Substitutions in a minibinder against an AraC-type ligand-binding domain

An arginine, long and positively charged, stood on a helix beside a largely hydrophobic stretch of beta sheet. Together they marked the binding site on the target, an AraC-type transcription regulator ligand-binding domain protein from Mesorhizobium sp. The structures and effects described here came from a structural model and, though plausible, remain untested predictions.

Target: MQQGPSSLMVAALRSIDHLPLEHRDKAWLDWFEELSLSASVDDQPIPRGTMHLRAANATTRLADVSGTPQRIVPMRRDHGILFALIVAGRGRLVAPHQAFDLADGDMMVLGTADDWSMTFRSDFRAFILQAAAGPLGARLGRSGIRLPKVLGV

Starting binder: MKKKKKRRLRLLYILLEFLGGLVKPSEIKNIPSDEDKEEVKEFLEDFENEDIEKFLKKLLKYFYEFVKEVF

The binder's first and fourth helices lay against the target's sheet, while its Phe47 and Ile52 met that arginine, Arg139. Each round was compared with the current lead. Below, substituted residues belong to the binder, and the residues they touch belong to the target.

Round 1 tested Y13F+L59I+F71Y. Tyr13 had touched Ala56 and Leu62, Leu59 had touched Phe83, and Phe71 had lain against a patch including His52 and Asp64. Predicted affinity was higher, and this became the current lead. Phe13 also reached Leu8, Ala55, Thr60 and Arg61, Ile59 kept Phe83, and Tyr71 moved to Arg54, Arg125 and Phe127. Shedding a hydroxyl may have let ring 13 settle against the sheet, though no substitution could be credited alone.

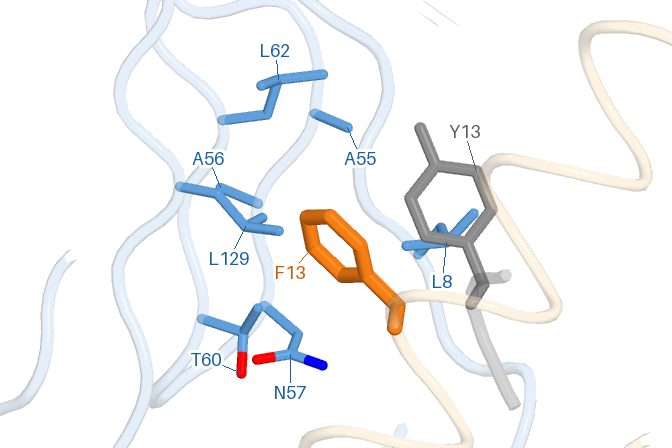
Y13F near target Ala56, Thr60 and Leu62, with the old side chain gray, the new one orange and target residues blue. Here and below, any dashes link polar atoms that lie close in one sampled model; some don't hold up in repeat predictions, and the text doesn't count them.

Round 2 tried L19R. Leu19 had packed against Leu136 and shared a backbone hydrogen bond with it. The substitution was predicted to be strongly deleterious. Arg19 kept the bond but lost the packing, suggesting that the hydrophobic side chain mattered in its own right.

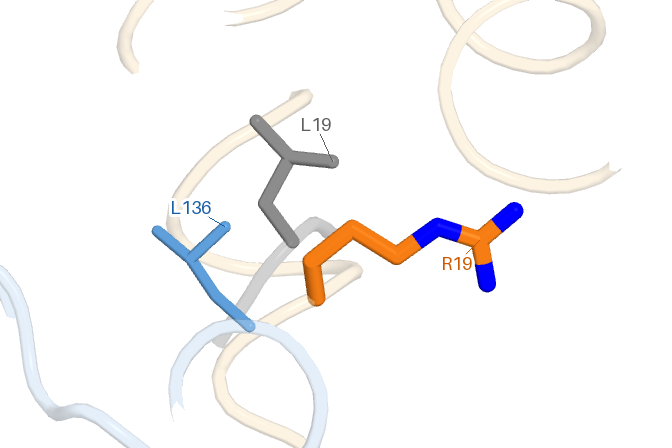
L19R beside target Leu136.

In round 3, E17G+L22F+I52F altered Glu17, hydrogen-bonded to Asn57, Leu22, resting on Thr59, and Ile52, against Arg139 and Ile145. The set was predicted to be neutral and was not kept. Gly17 lost its bond, Phe22 met Ala132, and Phe52 added Leu136, Leu140 and Ser143. Gains and losses may have cancelled.

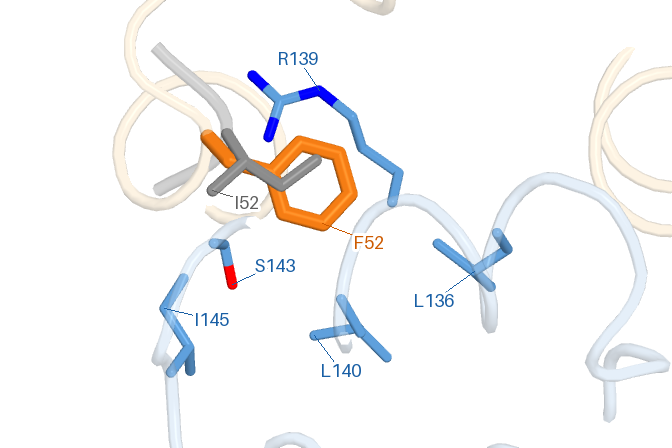
I52F among target Leu136, Arg139, Leu140, Ser143 and Ile145.

F47I+E53F+I59Y followed in round 4. Phe47 had covered Pro135, Leu136 and Arg139, Glu53 had touched Ile145 and formed a salt bridge with Lys149, and Ile59 had met Phe83. Predicted affinity was much lower. Ile47 retained only a backbone bond to Arg139, and Phe53 lost the salt bridge. These losses probably outweighed Tyr59's added contact with Leu129.

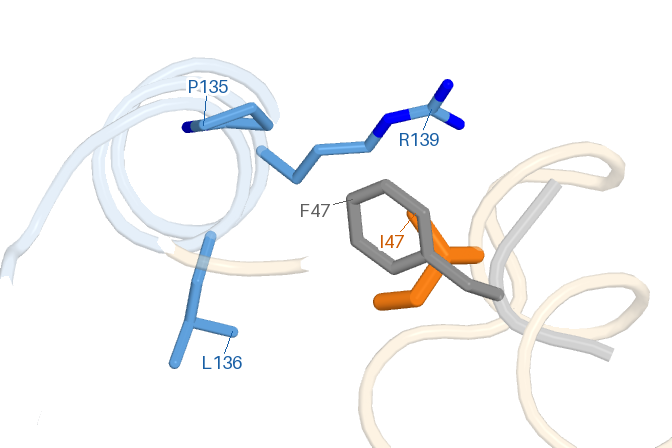
F47I beside target Pro135, Leu136 and Arg139.

Round 5 made I14N at a position without steady target contact. It was expected to reduce affinity. Asn14 only grazed Ser6, and binder Glu50 lost its backbone bond to Arg139. Asparagine favors helices less than isoleucine does, which might have unsettled the first helix.

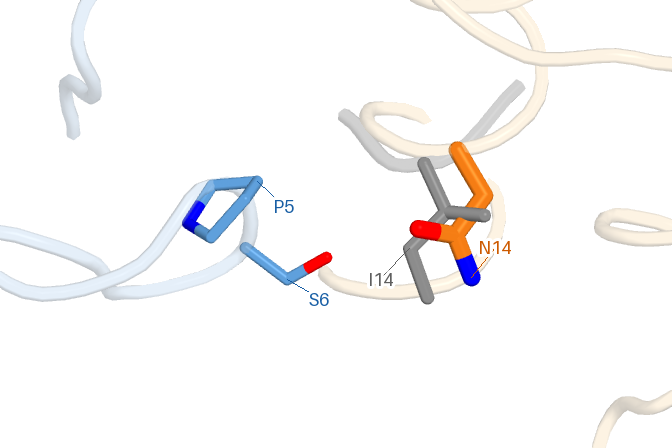
I14N near target Pro5 and Ser6.

Round 6 introduced I31K in a loop, where Ile31 had no lasting partner on the target. Predicted affinity was lower. Lys31 found no partner either, so the contacts left this unexplained.

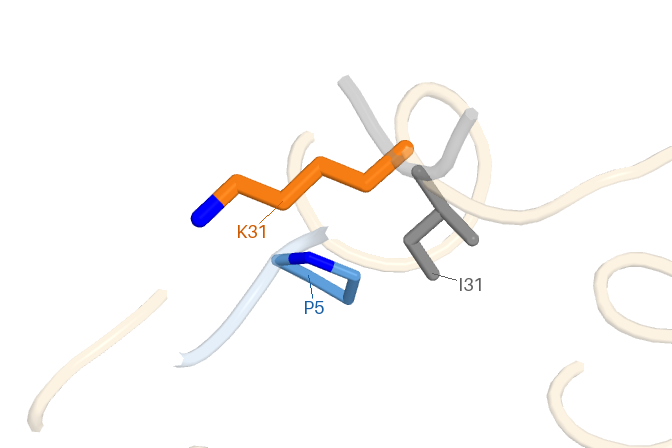
I31K near target Pro5.

With L19N, round 7 returned to the leucine that lay against Leu136. This was predicted to be deleterious. Asn19 hydrogen-bonded to the backbone of Ala132 and Leu136 but, like arginine, gave up the packing. Polar bonds apparently could not replace it.

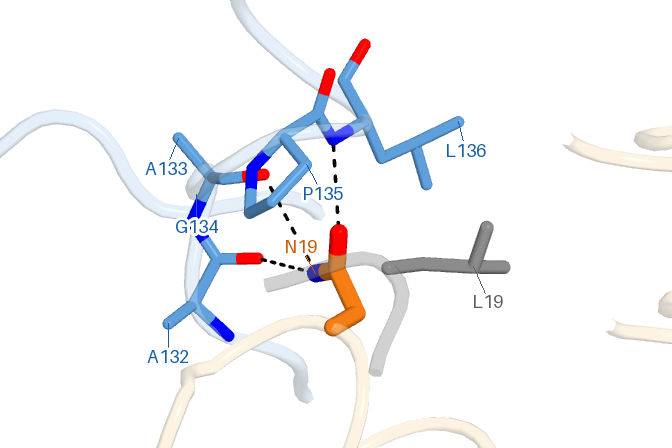
L19N beside target Ala132 through Leu136.

Round 8 combined L9I+L12V+E48W. Leu9 had packed against Ala55 and Leu12 against Leu129, while Glu48 had skimmed Arg139. The combination was expected to reduce affinity greatly. Ile9 only brushed Met9, Val12 scarcely reached Leu129, and Trp48 gained nothing. Beta-branched side chains may have suited the first helix poorly in both shape and reach.

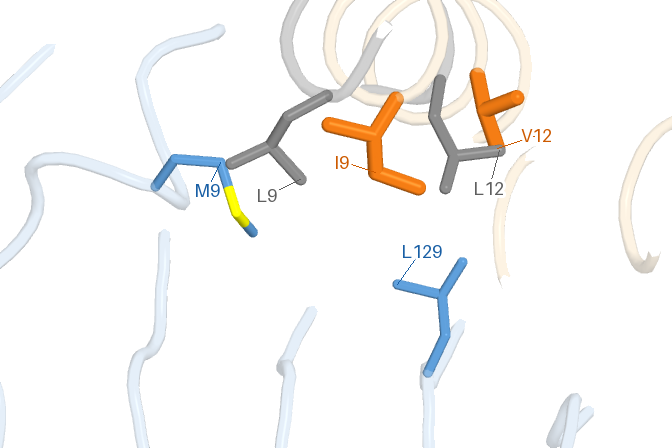
L9I+L12V near target Met9 and Leu129, with the old binder laid onto the new pose.

Round 9 applied L19S+I52D+I59L to residues that had packed against Leu136, against Arg139 and Ile145, and against Phe83, respectively. Predicted affinity was far lower. The model could not place the binder reliably, so new contacts were unknown. Putting small polar groups at two hydrophobic contacts was a plausible cause.

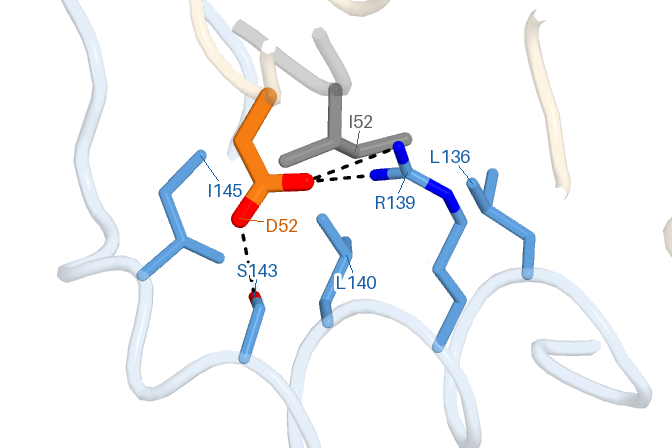
I52D near target Leu136, Arg139, Leu140 and Ile145.

In round 10, G20Y replaced a glycine lying lightly along Ala132 through Pro135. The substitution was predicted to be highly deleterious. Tyr20 packed against Thr59, Ala131, Ala132 and Gly134 and bonded to Ala132's backbone, but binder Leu19 lost its backbone bond to Leu136. The ring probably obstructed the close approach that glycine allowed.

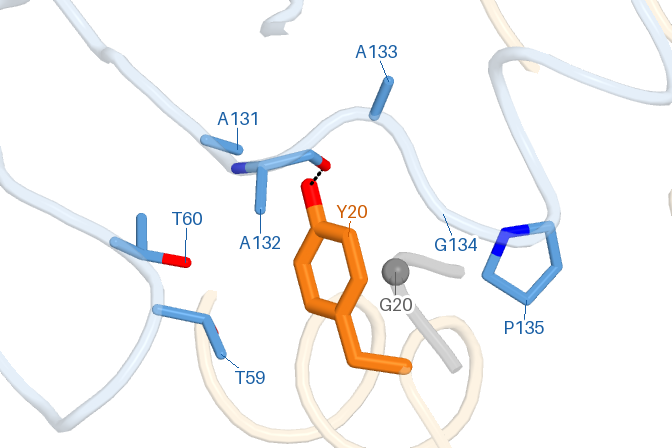
G20Y beside target Thr59 and Ala131 through Pro135.

Round 11 tested E17I+L19T+I59V, where the old residues had bonded to Asn57, held Leu136 and touched Phe83, respectively. Predicted affinity was much lower. Val59 kept Phe83, but Ile17 merely grazed Leu8 and Thr19 made no steady contact. Losing Leu136 again was a likely contributor.

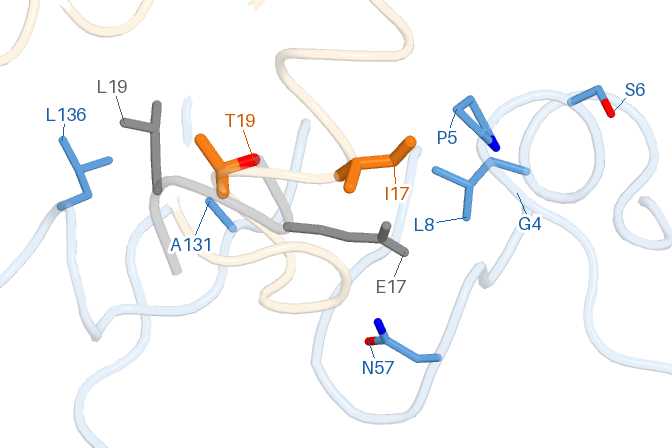
E17I+L19T near target Leu8, Asn57 and Leu136.

R10H, in round 12, changed an arginine with no stable target contact. It was predicted to be neutral and was not adopted. His10 also stayed clear of the target, which probably explained the tolerance.

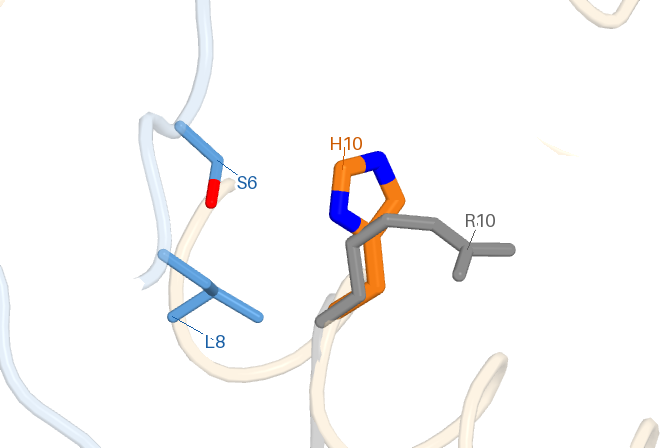
R10H near target Ser6 and Leu8.

Round 13 joined I14Q+I31H+Y64L. Neither isoleucine had steadily touched the target, whereas Tyr64 had rested on Leu85 and Met107. The set was expected to reduce affinity. Gln14 reached Ser6, His31 remained unengaged, and Leu64 kept both partners. Replacing either isoleucine alone had already lowered predicted affinity, so Leu64 was not necessarily responsible.

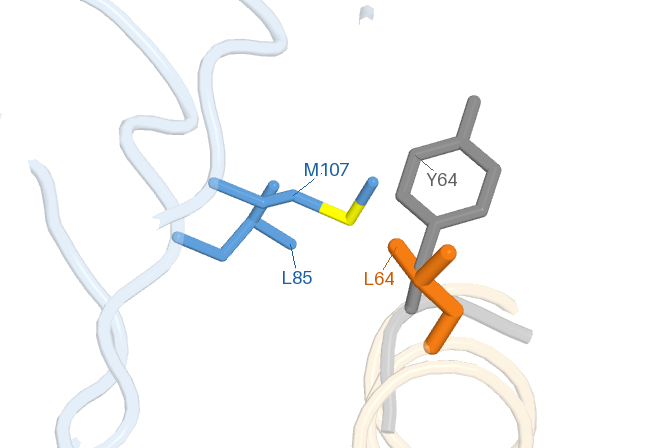
Y64L beside target Leu85 and Met107.

Round 14 brought F13Y+K57R+Y71P. Phe13 had occupied the patch around Ala56 and Leu62, Lys57 had touched Leu151, and Tyr71 had met Arg54, Arg125 and Phe127. Predicted affinity was lower. The binder shifted, leaving Tyr13 against Met9 and Pro71 with only a backbone bond to Arg125, while Arg57 kept Leu151. Either ring's lost packing could have contributed.

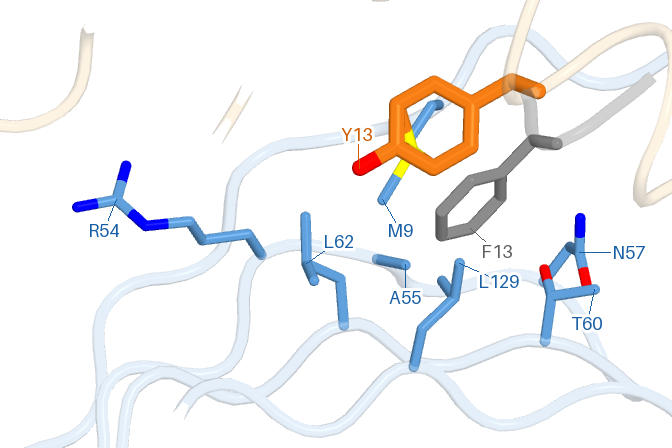
F13Y near target Met9, Thr60 and Leu62.

In round 15 came R10L+L12H+L22Y. Arg10 had been free of the target, Leu12 had packed against Leu129, and Leu22 against Thr59. The trio was predicted to be strongly deleterious. Leu10 and Tyr22 made no steady contact, His12 only brushed Leu8, and the pose moved, taking binder Phe13 off Ala56, Thr60 and Leu62. As in round 8, losing Leu12's hydrophobic fit may have mattered.

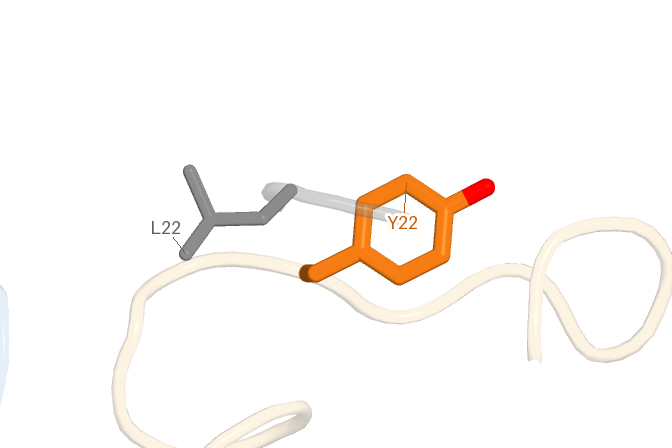
L22Y, with the old binder laid onto the new pose and no target residue near enough to draw.

Round 16 tried Y64K, replacing the ring on Leu85 and Met107. It was predicted to be beneficial and became the current lead. Lys64 kept both contacts, and binder Ile52 gained Leu140. Lysine's hydrocarbon stem could presumably pack while its charge stayed in water, but since leucine had kept the same partners, these contacts did not fully explain the gain.

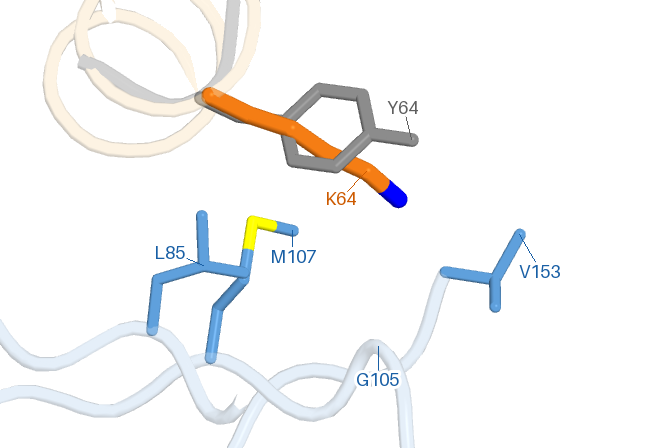
Y64K near target Leu85 and Met107.

Round 17 added V23L+S33D+L60K. Val23 had touched Pro5, Ser33 had no steady partner, and Leu60 had packed against Phe83, Met107, Met108, Val109 and Leu151. The set was expected to enhance affinity and became the current lead. Leu23 and Asp33 stayed off the target, while Lys60 kept Met107 and Leu151 and hydrogen-bonded to the backbone of Gly105 and Leu151. Those bonds offered a likely reason, although L60K was never tested alone.

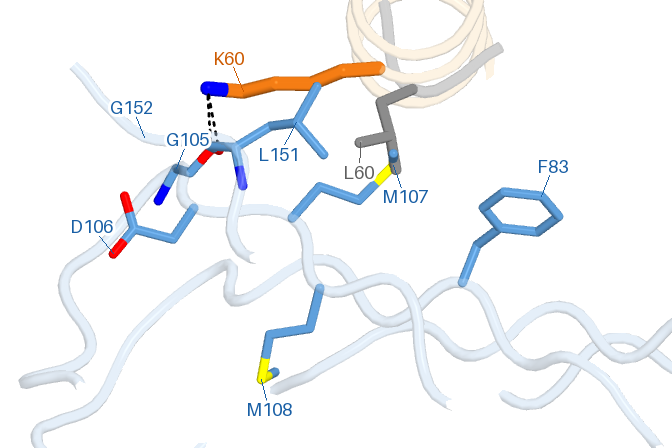
L60K among target Phe83, Gly105, Met107 and Leu151.

This lead was the best design overall, with predicted affinity far higher than at the start and a confidently modelled interface. It carried Y13F+V23L+S33D+L59I+L60K+Y64K+F71Y.

Final binder: MKKKKKRRLRLLFILLEFLGGLLKPSEIKNIPDDEDKEEVKEFLEDFENEDIEKFLKKIKKYFKEFVKEVY

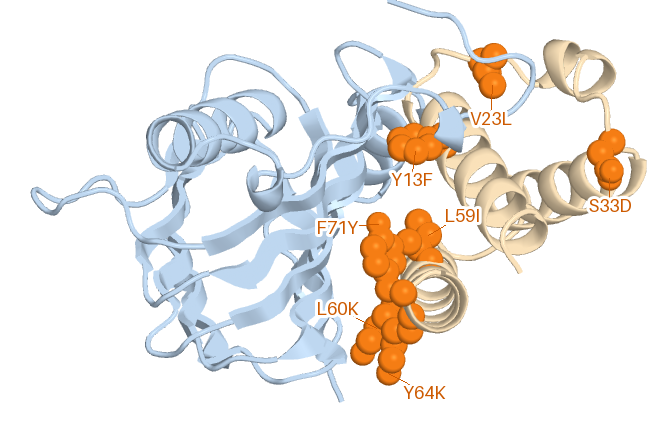
The final complex, with the target pale blue, the binder pale orange and side chains differing from the start as orange spheres.

The predictions favored a hydrophobic center with polar contacts around it. On the binder's first helix, that meant Leu12 and Leu16 against target Leu129, Phe13 over target Ala56 and Leu62, Leu19 against target Leu136, and tiny Gly20. Near target Arg139, they favored binder Phe47 and a hydrophobic residue at 52, with binder Glu53 pairing with target Lys149. Binder Ile59, Phe63 and Val67 covered the sheet around target Phe83 and Phe127, while lysines at 60 and 64 suited its edge. Positions 12, 19 and 20 had the clearest support among first-helix substitutions, with 19 and 20 tested alone.

The predictions argued against polar residues at binder position 19, bulk at 20, and replacing Ile14 or Ile31 with polar residues merely because they made no steady contact. Extra contacts brought no predicted benefit when they came at the cost of the hold on target Leu136.